The target is human ferredoxin-fold anticodon-binding domain-containing protein 1 (FDXACB1).

Target sequence: LYPPCYVHDVSFWIDQKKGFDELEFHTVARAVSQDTIISIQFLSRFQHPKTQQVSLCYRLTYQTCDKALTQQQVASMQSQFRKEIQQHLYVIPR

Starting antibody Fv, numbered sequentially along each chain: VH: QVQLVQSGAEVKKPGATVKISCKVSGYTFDDYYMHWVQQAPGKGLEWMGRVDPEDGVTKYDPKFQGRVTITADTSTDTAYMELSSLRSEDTAVYYCARDYYPDIGMWRYFDYWGQGTLVTVSS VL: DIVMTQSPDSLAVSLGERATINCKSSQSVLYNAWNKNYLAWYQQKPGQPPKLLIYYASTRESGVPDRFSGSGSGTDFTLTISSLQAEDVAVYYCQQYYNHPTFGQGTKLEQL

The two are predicted to dock like this:
């Protein structure tokens, strides 16, 4: 039996001068979710045509080896992850 | 025309401190990180650290942490690298180098370099 | 730290012949967000600072002659000079910028 799999996307503006630390992004994801995020897939880059600001979008897949994981728990982890990347990276969640 | 002009060669005794300047022209100093790279005689290149001139935030290689201080003075468009507690193995050419940032990565390559400053540490 | 290892340490090549310099990283320098290898090559002549040749593993910097090319991905990279000129005698360094910068030990290229 496979536990439920939950998919959430996250997008955010980056600070192009400070740069985006992809390694730290993965570290924050694992820490916040206690390794419940099993996949992190880059989806897209968007550059605003007027401001030249760049945003990135990643797909996060949540799954455990048991059935303790609920949609509410995943939503909470996703919300916390969005807060943590803003605090630890030079990003602004969208 | 981008230029990075460093201060002249220095001779120091062990235990002393050296402070090297790097004056820039031809671009907006605040817009780019400034890095410092060591090259010992006959050796390769070794990254020491960087400063963001806009806000003064630094990062240092662990090898130099505690002995190196990198600063920037935006009023004179000049970066500085100070290396304390000098040892004979600190004898090297020191370069300032500008990174290029239209990339989304946190770390970058160096498109312009200063001419280098030889520091000789001898008793 | 990502360790960069170049081979050979030195190399002698006749004018007009191909020179090949290899660089290996201890871990991947492929930046997933862009699918780009964060690898640069520099040329350094005696008494001069390094000069940027290649970035993103294969993109030539402006003003660099066409005979210089870079290739490779992940952990294995190559700088190729297709037809050696006398002015290409120098030391060549690879550098990763995936995280805090580290350089290869250098490869001395000499004219046979």
């Amino acid at each position: 039996l496979y536990p439920p799999c939950y998919v959430h996307d996250v997008s955010f503006w980056i600070d192009q001068k400070k740069g985006f630390d992809e390694l730290e992004f993965h570290t924050v994801a694992r820490a916040v979710s206690q390794d419940t995020i099993i996949s992190i897939q880059f989806l897209s880059r968007f550059q605003h045509p007027k401001t030249q600001q760049v945003s990135l979008c990643y797909r996060l897949t949540y799954q455990t080896c048991d059935k303790a994981l609920t949609q509410q728990q995943v939503a909470s982890m996703q919300s916390q992850f969005r807060k943590e990347i803003q605090q630890h990276l030079y990003v602004i969640p969208r | 025309q981008v230029q990075l002009v460093q201060s002249g060669a220095e001779v120091k005794k062990p235990g002393a401190t050296v402070k090297i300047s790097c004056k820039v022209s031809g671009y907006t100093f605040d817009d780019y990180y400034m890095h410092w790279v060591q090259q010992a005689p006959g050796k390769g290149l070794e990254w020491m650290g960087r400063v963001d001139p806009e806000d003064g935030v630094t990062k240092y290689d662990p090898k130099f942490q505690g002995r190196v201080t990198i600063t920037a003075d935006t009023s004179t468009d000049t970066a500085y690298m100070e290396l304390s507690s000098l040892r004979s193995e600190d004898t090297a050419v020191y370069y300032c180098a500008r990174d290029y940032y239209p990339d989304i990565g946190m770390w970058r390559y160096f498109d312009y370099w200063g001419q280098g400053t030889l520091v000789t540490v001898s008793s | 730290d990502i360790v960069m290892t170049q081979s050979p340490d030195s190399l002698a090549v006749s004018l007009g012949e191909r020179a090949t310099i290899n660089c290996k990283s201890s871990q991947s320098v492929l930046y997933n967000a862009w699918n780009k290898n964060y690898l640069a090559w520099y040329q350094q002549k005696p008494g001069q600072p390094p000069k940027l040749l290649i970035y993103y593993a294969s993109t030539r910097e402006s003003g660099v002659p066409d005979r210089f090319s870079g290739s490779g991905s992940g952990t294995d990279f190559t700088l190729t000079i297709s037809s050696l000129q006398a002015e290409d005698v120098a030391v060549y360094y690879c550098q990763q910028y995936y995280n805090h910068p580290t350089f290869g030990q250098g490869t001395k290229l000499e004219q046979l």

All complexes here are computed models, and the binding outcomes drawn from them are predictions, not measurements.

Q: What does heavy-chain I104Y do in CDR-H3?

A: The starting design has no reliable placement on the target, so the contacts of I104 are unknown. The variant is predicted to bind about equally well and is not kept. Y104 meets target I14, Q16 and V54 and hydrogen-bonds to Q16 and the F20 backbone, without evident benefit.

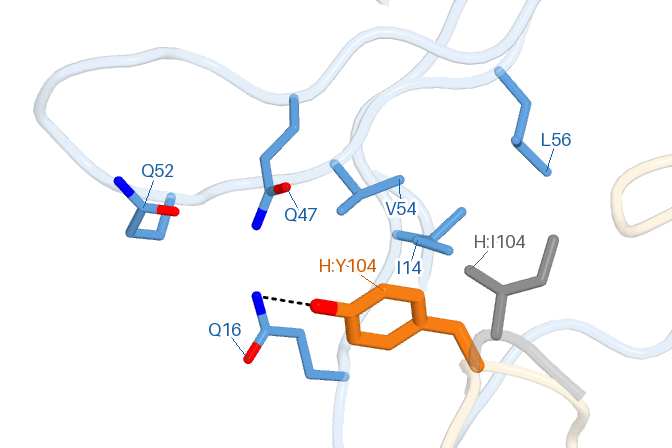
Heavy-chain I104Y near target I14, Q16 and V54, with the old side chain gray, the new one orange and target residues blue. The close-ups each come from a single predicted structure, whose polar contacts are dashed; the description keeps to bonds found in a majority of the models.

Q: What about heavy-chain M106I in the same loop?

A: A branched side chain replaces a flexible methionine whose partners are unknown. Predicted binding is essentially unchanged, and the start remains the parent sequence. The placement is still too uncertain to interpret.

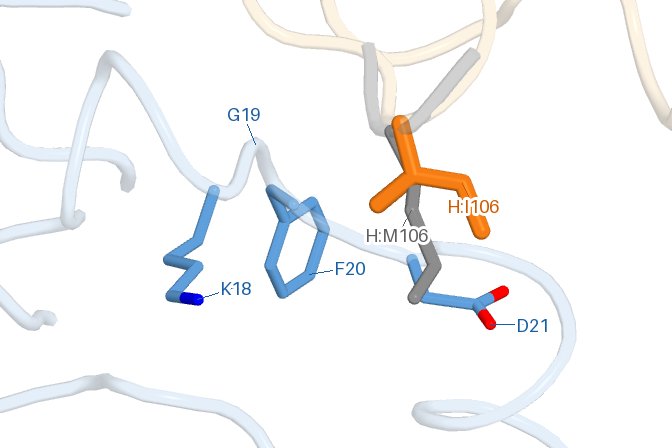
Heavy-chain M106I beside target K18, G19, F20 and D21.

Q: How does heavy-chain R108D fare with light-chain N99L?

A: These mutations reverse a CDR-H3 charge and make a CDR-L3 position hydrophobic, both at sites without established contacts. The variant is predicted to bind worse and is dropped. No dependable model shows why.

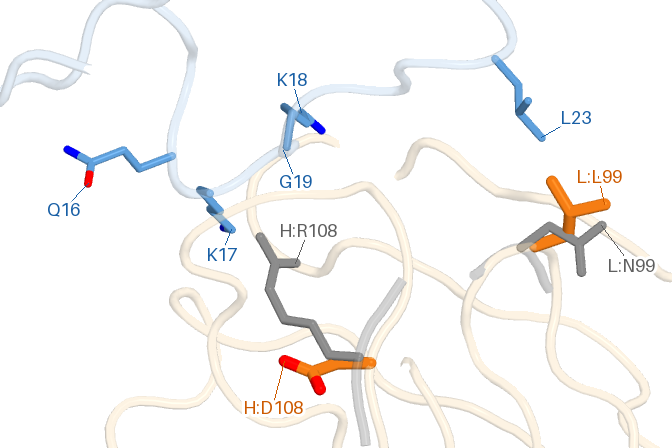
Heavy-chain R108D and light-chain N99L with target Q16, K17, K18, G19 and L23.

Q: What happens with heavy-chain V57D and light-chain N99G?

A: Neither the CDR-H2 valine nor the CDR-L3 asparagine has known partners. This variant is predicted to bind far better and becomes the parent sequence. In a now well-defined complex, heavy-chain D57 forms a salt bridge with target K18 and a hydrogen bond to Y90, while light-chain G99 grazes target L23. Charge pairing plausibly helps, but glycine may also relax its loop, and neither mutation is tested alone.

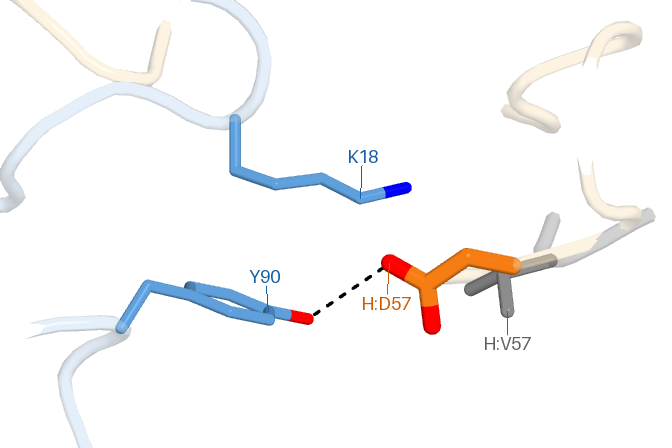
Heavy-chain V57D with target K18 and Y90.

Q: What is the effect of light-chain W34G in CDR-L1?

A: The tryptophan rests against target R45. Without it, the design is predicted to bind about as well, and the parent sequence stays. G34 has no lasting contact, while heavy-chain Y33 and D52 gain contacts with target K18 and K17, respectively. The large ring appears dispensable.

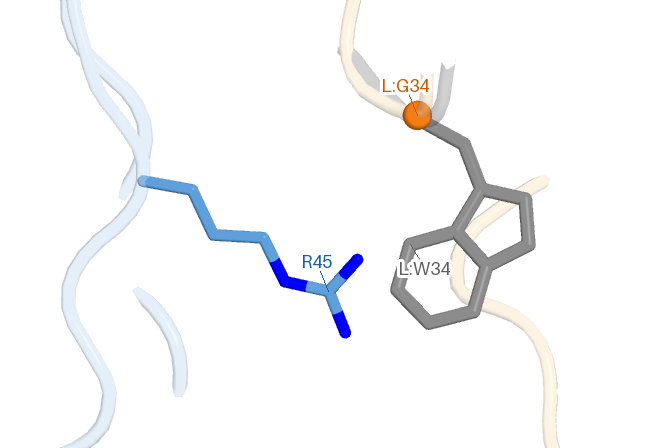
Light-chain W34G with target R45.

Q: And light-chain L30K, earlier in that loop?

A: The leucine only brushes target E22. The lysine variant is predicted to bind worse and is set aside. K30 forms no salt bridge with E22, and light-chain N32 loses a hydrogen bond to that glutamate. This loss may outweigh new heavy-chain contacts with target Q16 and K18.

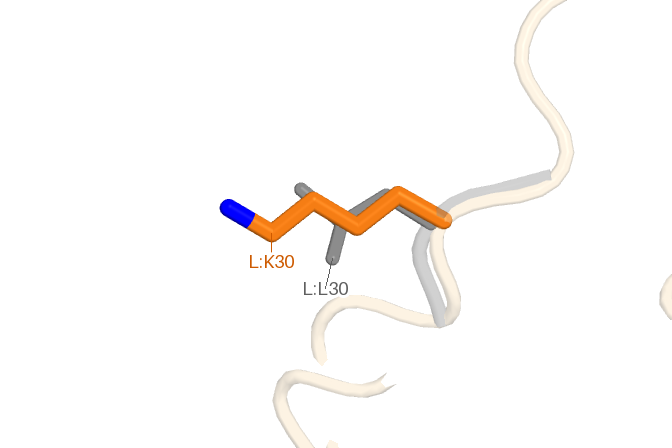
Light-chain L30K, with no target residue near enough to draw.

Q: How does light-chain W34Q compare?

A: Again the ring lying against target R45 is removed. The variant is predicted to bind better and becomes the parent sequence. Q34 makes no persistent contact, but heavy-chain D103 gains a salt bridge with target R45, and heavy-chain R108 hydrogen-bonds to the target K17 backbone. Since glycine brings no such gain, removing bulk seems insufficient, and glutamine may support a more suitable loop shape.

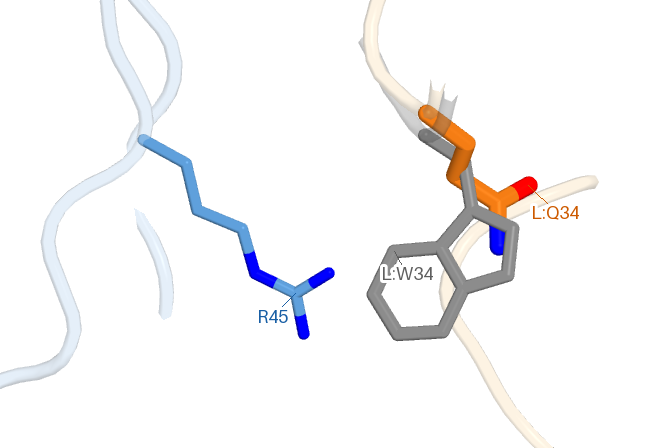
Light-chain W34Q with target R45.

Q: What comes of light-chain A33I/Y98H?

A: A33 in CDR-L1 touches target F42 and hydrogen-bonds to E22 through its backbone. Y98 in CDR-L3 hydrogen-bonds to target E22 and lies against E22 and L23. The pair is predicted to bind far worse and is discarded. The binder no longer has a reliable placement, perhaps because isoleucine crowds the site, histidine cannot match tyrosine's reach, or both.

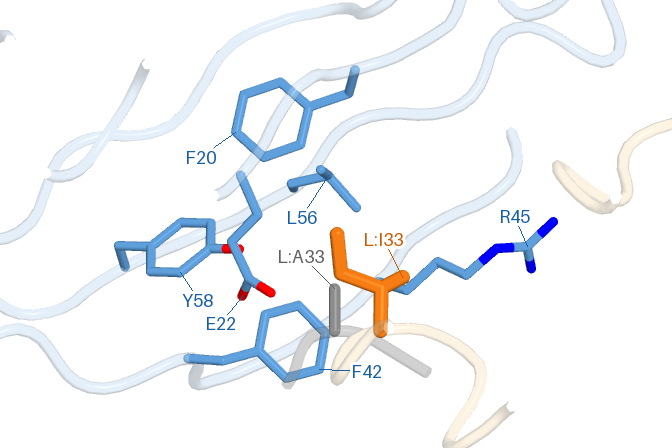
Light-chain A33I among target F20, E22, F42, R45, L56 and Y58.

Q: What does adding a side chain through heavy-chain G105L do?

A: This CDR-H3 glycine skims target G19 and F20. With leucine, the design is predicted to bind worse, so glycine stays. L105 presses against target F20, but heavy-chain D103 loses its salt bridge to target R45 and heavy-chain I104 loses target I14. The added bulk probably shifts the loop, costing more than the new contacts return.

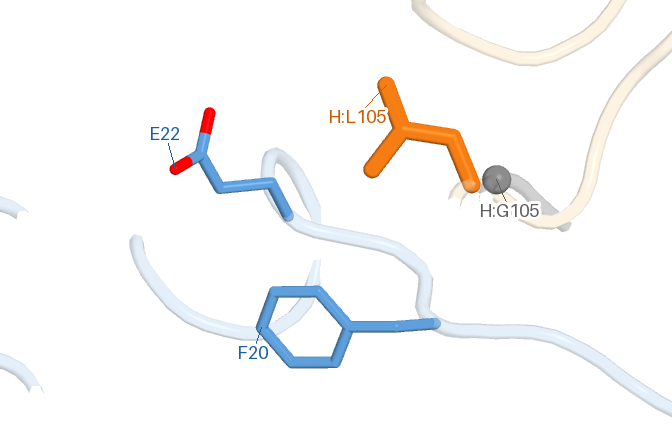
Heavy-chain G105L beside target F20 and E22.

Q: What if heavy-chain E54W accompanies light-chain A33V?

A: E54 in CDR-H2 forms a salt bridge with target K17, and A33 contacts target E22 and F42. Predicted to bind far worse, this variant is not retained. Its placement is uncertain. Tryptophan cannot preserve the charge pair and valine may fit poorly, but their effects cannot be separated.

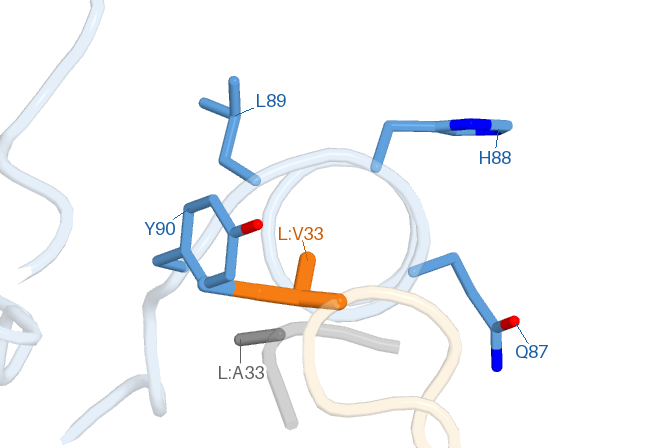
Light-chain A33V, with the old binder laid onto the new pose, near target Q87, H88, L89 and Y90.

Q: How does light-chain N32H/A33P fare?

A: Both original residues hydrogen-bond to target E22, and A33 also touches target F42. The variant is predicted to bind better and is the new parent sequence. H32 keeps the bonds to target E22 and adds contact with F42. P33 nestles against target F20, F42 and L56, with its backbone hydrogen-bonded to R45. Proline may fill this hydrophobic patch while stiffening the loop, though histidine could share the credit.

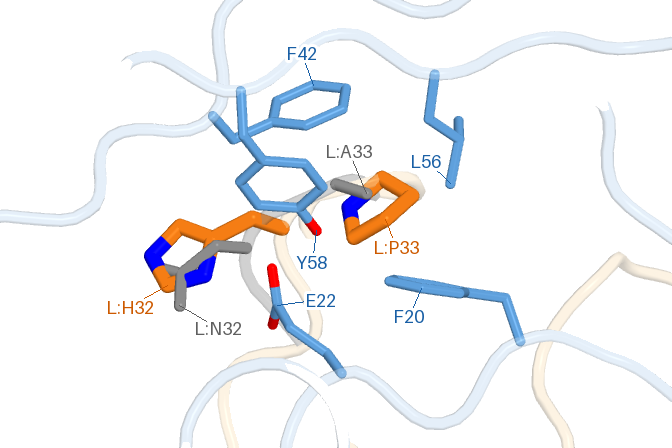
Light-chain N32H/A33P with target F20, E22, F42, L56 and Y58.

Q: What follows from heavy-chain Y33Q/I104W?

A: Y33 in CDR-H1 hydrogen-bonds to the backbone of target K17 and K18. I104 sits against target I14, R45 and L56 and shares a backbone hydrogen bond with F20. The combination is predicted to bind worse, leaving the parent sequence in place. Q33 bonds only to target K17, while W104 trades target L56 for V54 and a hydrogen bond to Q16. Heavy-chain D103 also loses its salt bridge to target R45. Either mutation could be responsible.

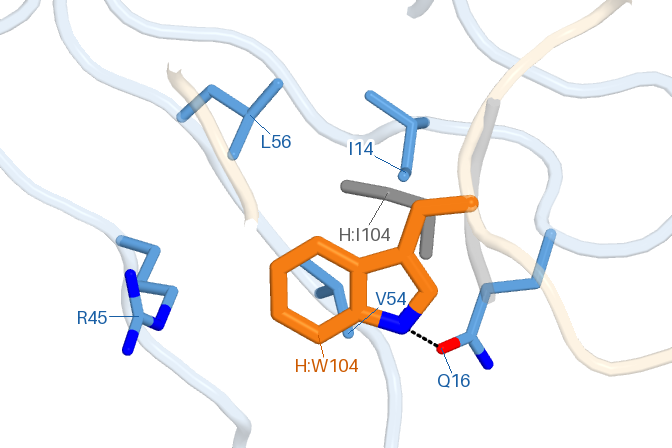
Heavy-chain I104W among target I14, Q16, R45, V54 and L56.

Q: What about heavy-chain I104Y with light-chain P33Y?

A: I104 contacts target I14, R45 and L56, and P33 contacts target F20, F42, R45 and L56. This variant is predicted to bind far worse and is dropped. Y104 reaches target I14, Q16 and V54, and light-chain Y33 reaches target E22, F42, R45 and L56, but the salt bridge to R45 disappears. Two large rings may crowd one patch. I104Y alone is neutral only in the poorly placed starting design, so P33Y cannot take all the blame.

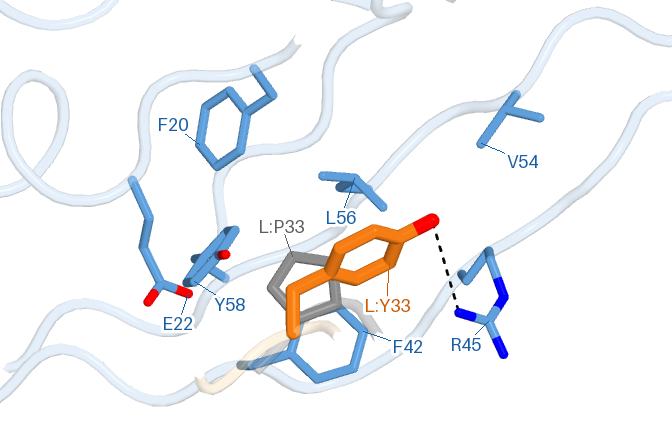
Light-chain P33Y near target F20, E22, F42, R45 and L56.

Q: What does heavy-chain Y33Q do alongside light-chain H32Y?

A: Heavy-chain Y33 bonds to the backbone of target K17 and K18, while light-chain H32 engages target E22 and F42. The variant is predicted to bind worse and is not kept. Q33 loses the bond to target K18, and Y32 retains its backbone bond to target E22 but not the side-chain one. The salt bridge to target R45 also goes. These polar losses probably outweigh the packing gained elsewhere.

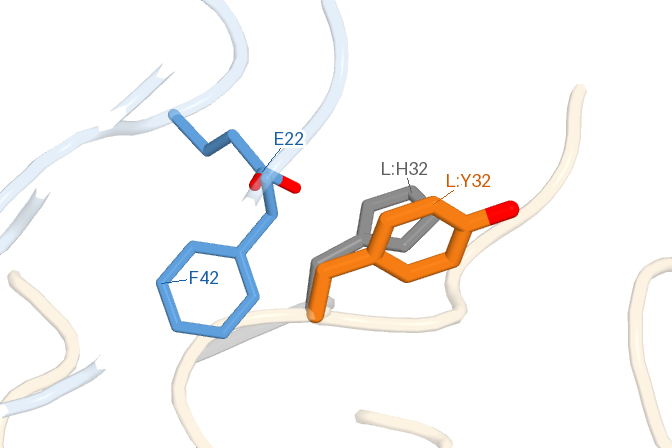
Light-chain H32Y with target E22 and F42.

Q: Which design comes out best overall?

A: It carries heavy-chain V57D and light-chain N32H/A33P/W34Q/N99G. It is predicted to bind far better than the start, with a confidently modelled interface.

Its sequence is: VH: QVQLVQSGAEVKKPGATVKISCKVSGYTFDDYYMHWVQQAPGKGLEWMGRVDPEDGDTKYDPKFQGRVTITADTSTDTAYMELSSLRSEDTAVYYCARDYYPDIGMWRYFDYWGQGTLVTVSS VL: DIVMTQSPDSLAVSLGERATINCKSSQSVLYHPQNKNYLAWYQQKPGQPPKLLIYYASTRESGVPDRFSGSGSGTDFTLTISSLQAEDVAVYYCQQYYGHPTFGQGTKLEQL

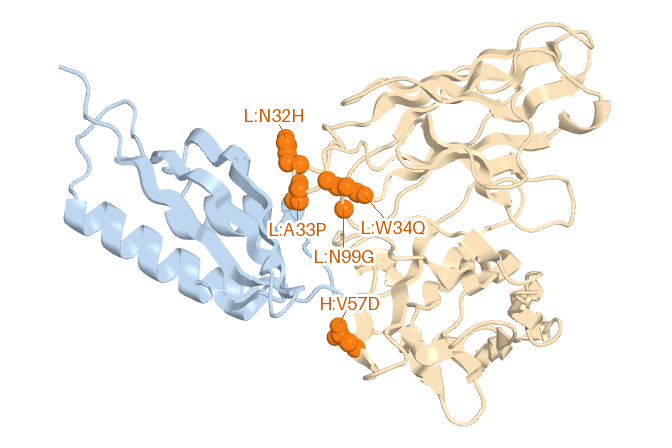
The final complex, with the target pale blue, the binder pale orange and side chains that differ from the start as orange spheres.

Q: What does this target want from a binder?

A: The predictions favor acidic side chains facing its basic residues: heavy-chain D52, E54, D55 and D57 around target K17 and K18, and heavy-chain D103 opposite target R45. Hydrogen-bond donors complete the polar contacts, with heavy-chain Y33 and R108 reaching the backbone of that lysine loop, heavy-chain W107 meeting target D21, and light-chain H32 and Y98 holding target E22.

For the hydrophobic surface of target I14, F20, F42 and L56, they favor moderately sized nonpolar residues, heavy-chain I104 and light-chain P33. Nearby, glycine suits heavy-chain position 105 and glutamine suits light-chain position 34.

They disfavor leucine at heavy-chain 105 and lysine at light-chain 30. On the less certain evidence of paired mutations, they also argue against branched or aromatic residues at light-chain 33, and against giving up the polar contacts to target K17, K18 and E22.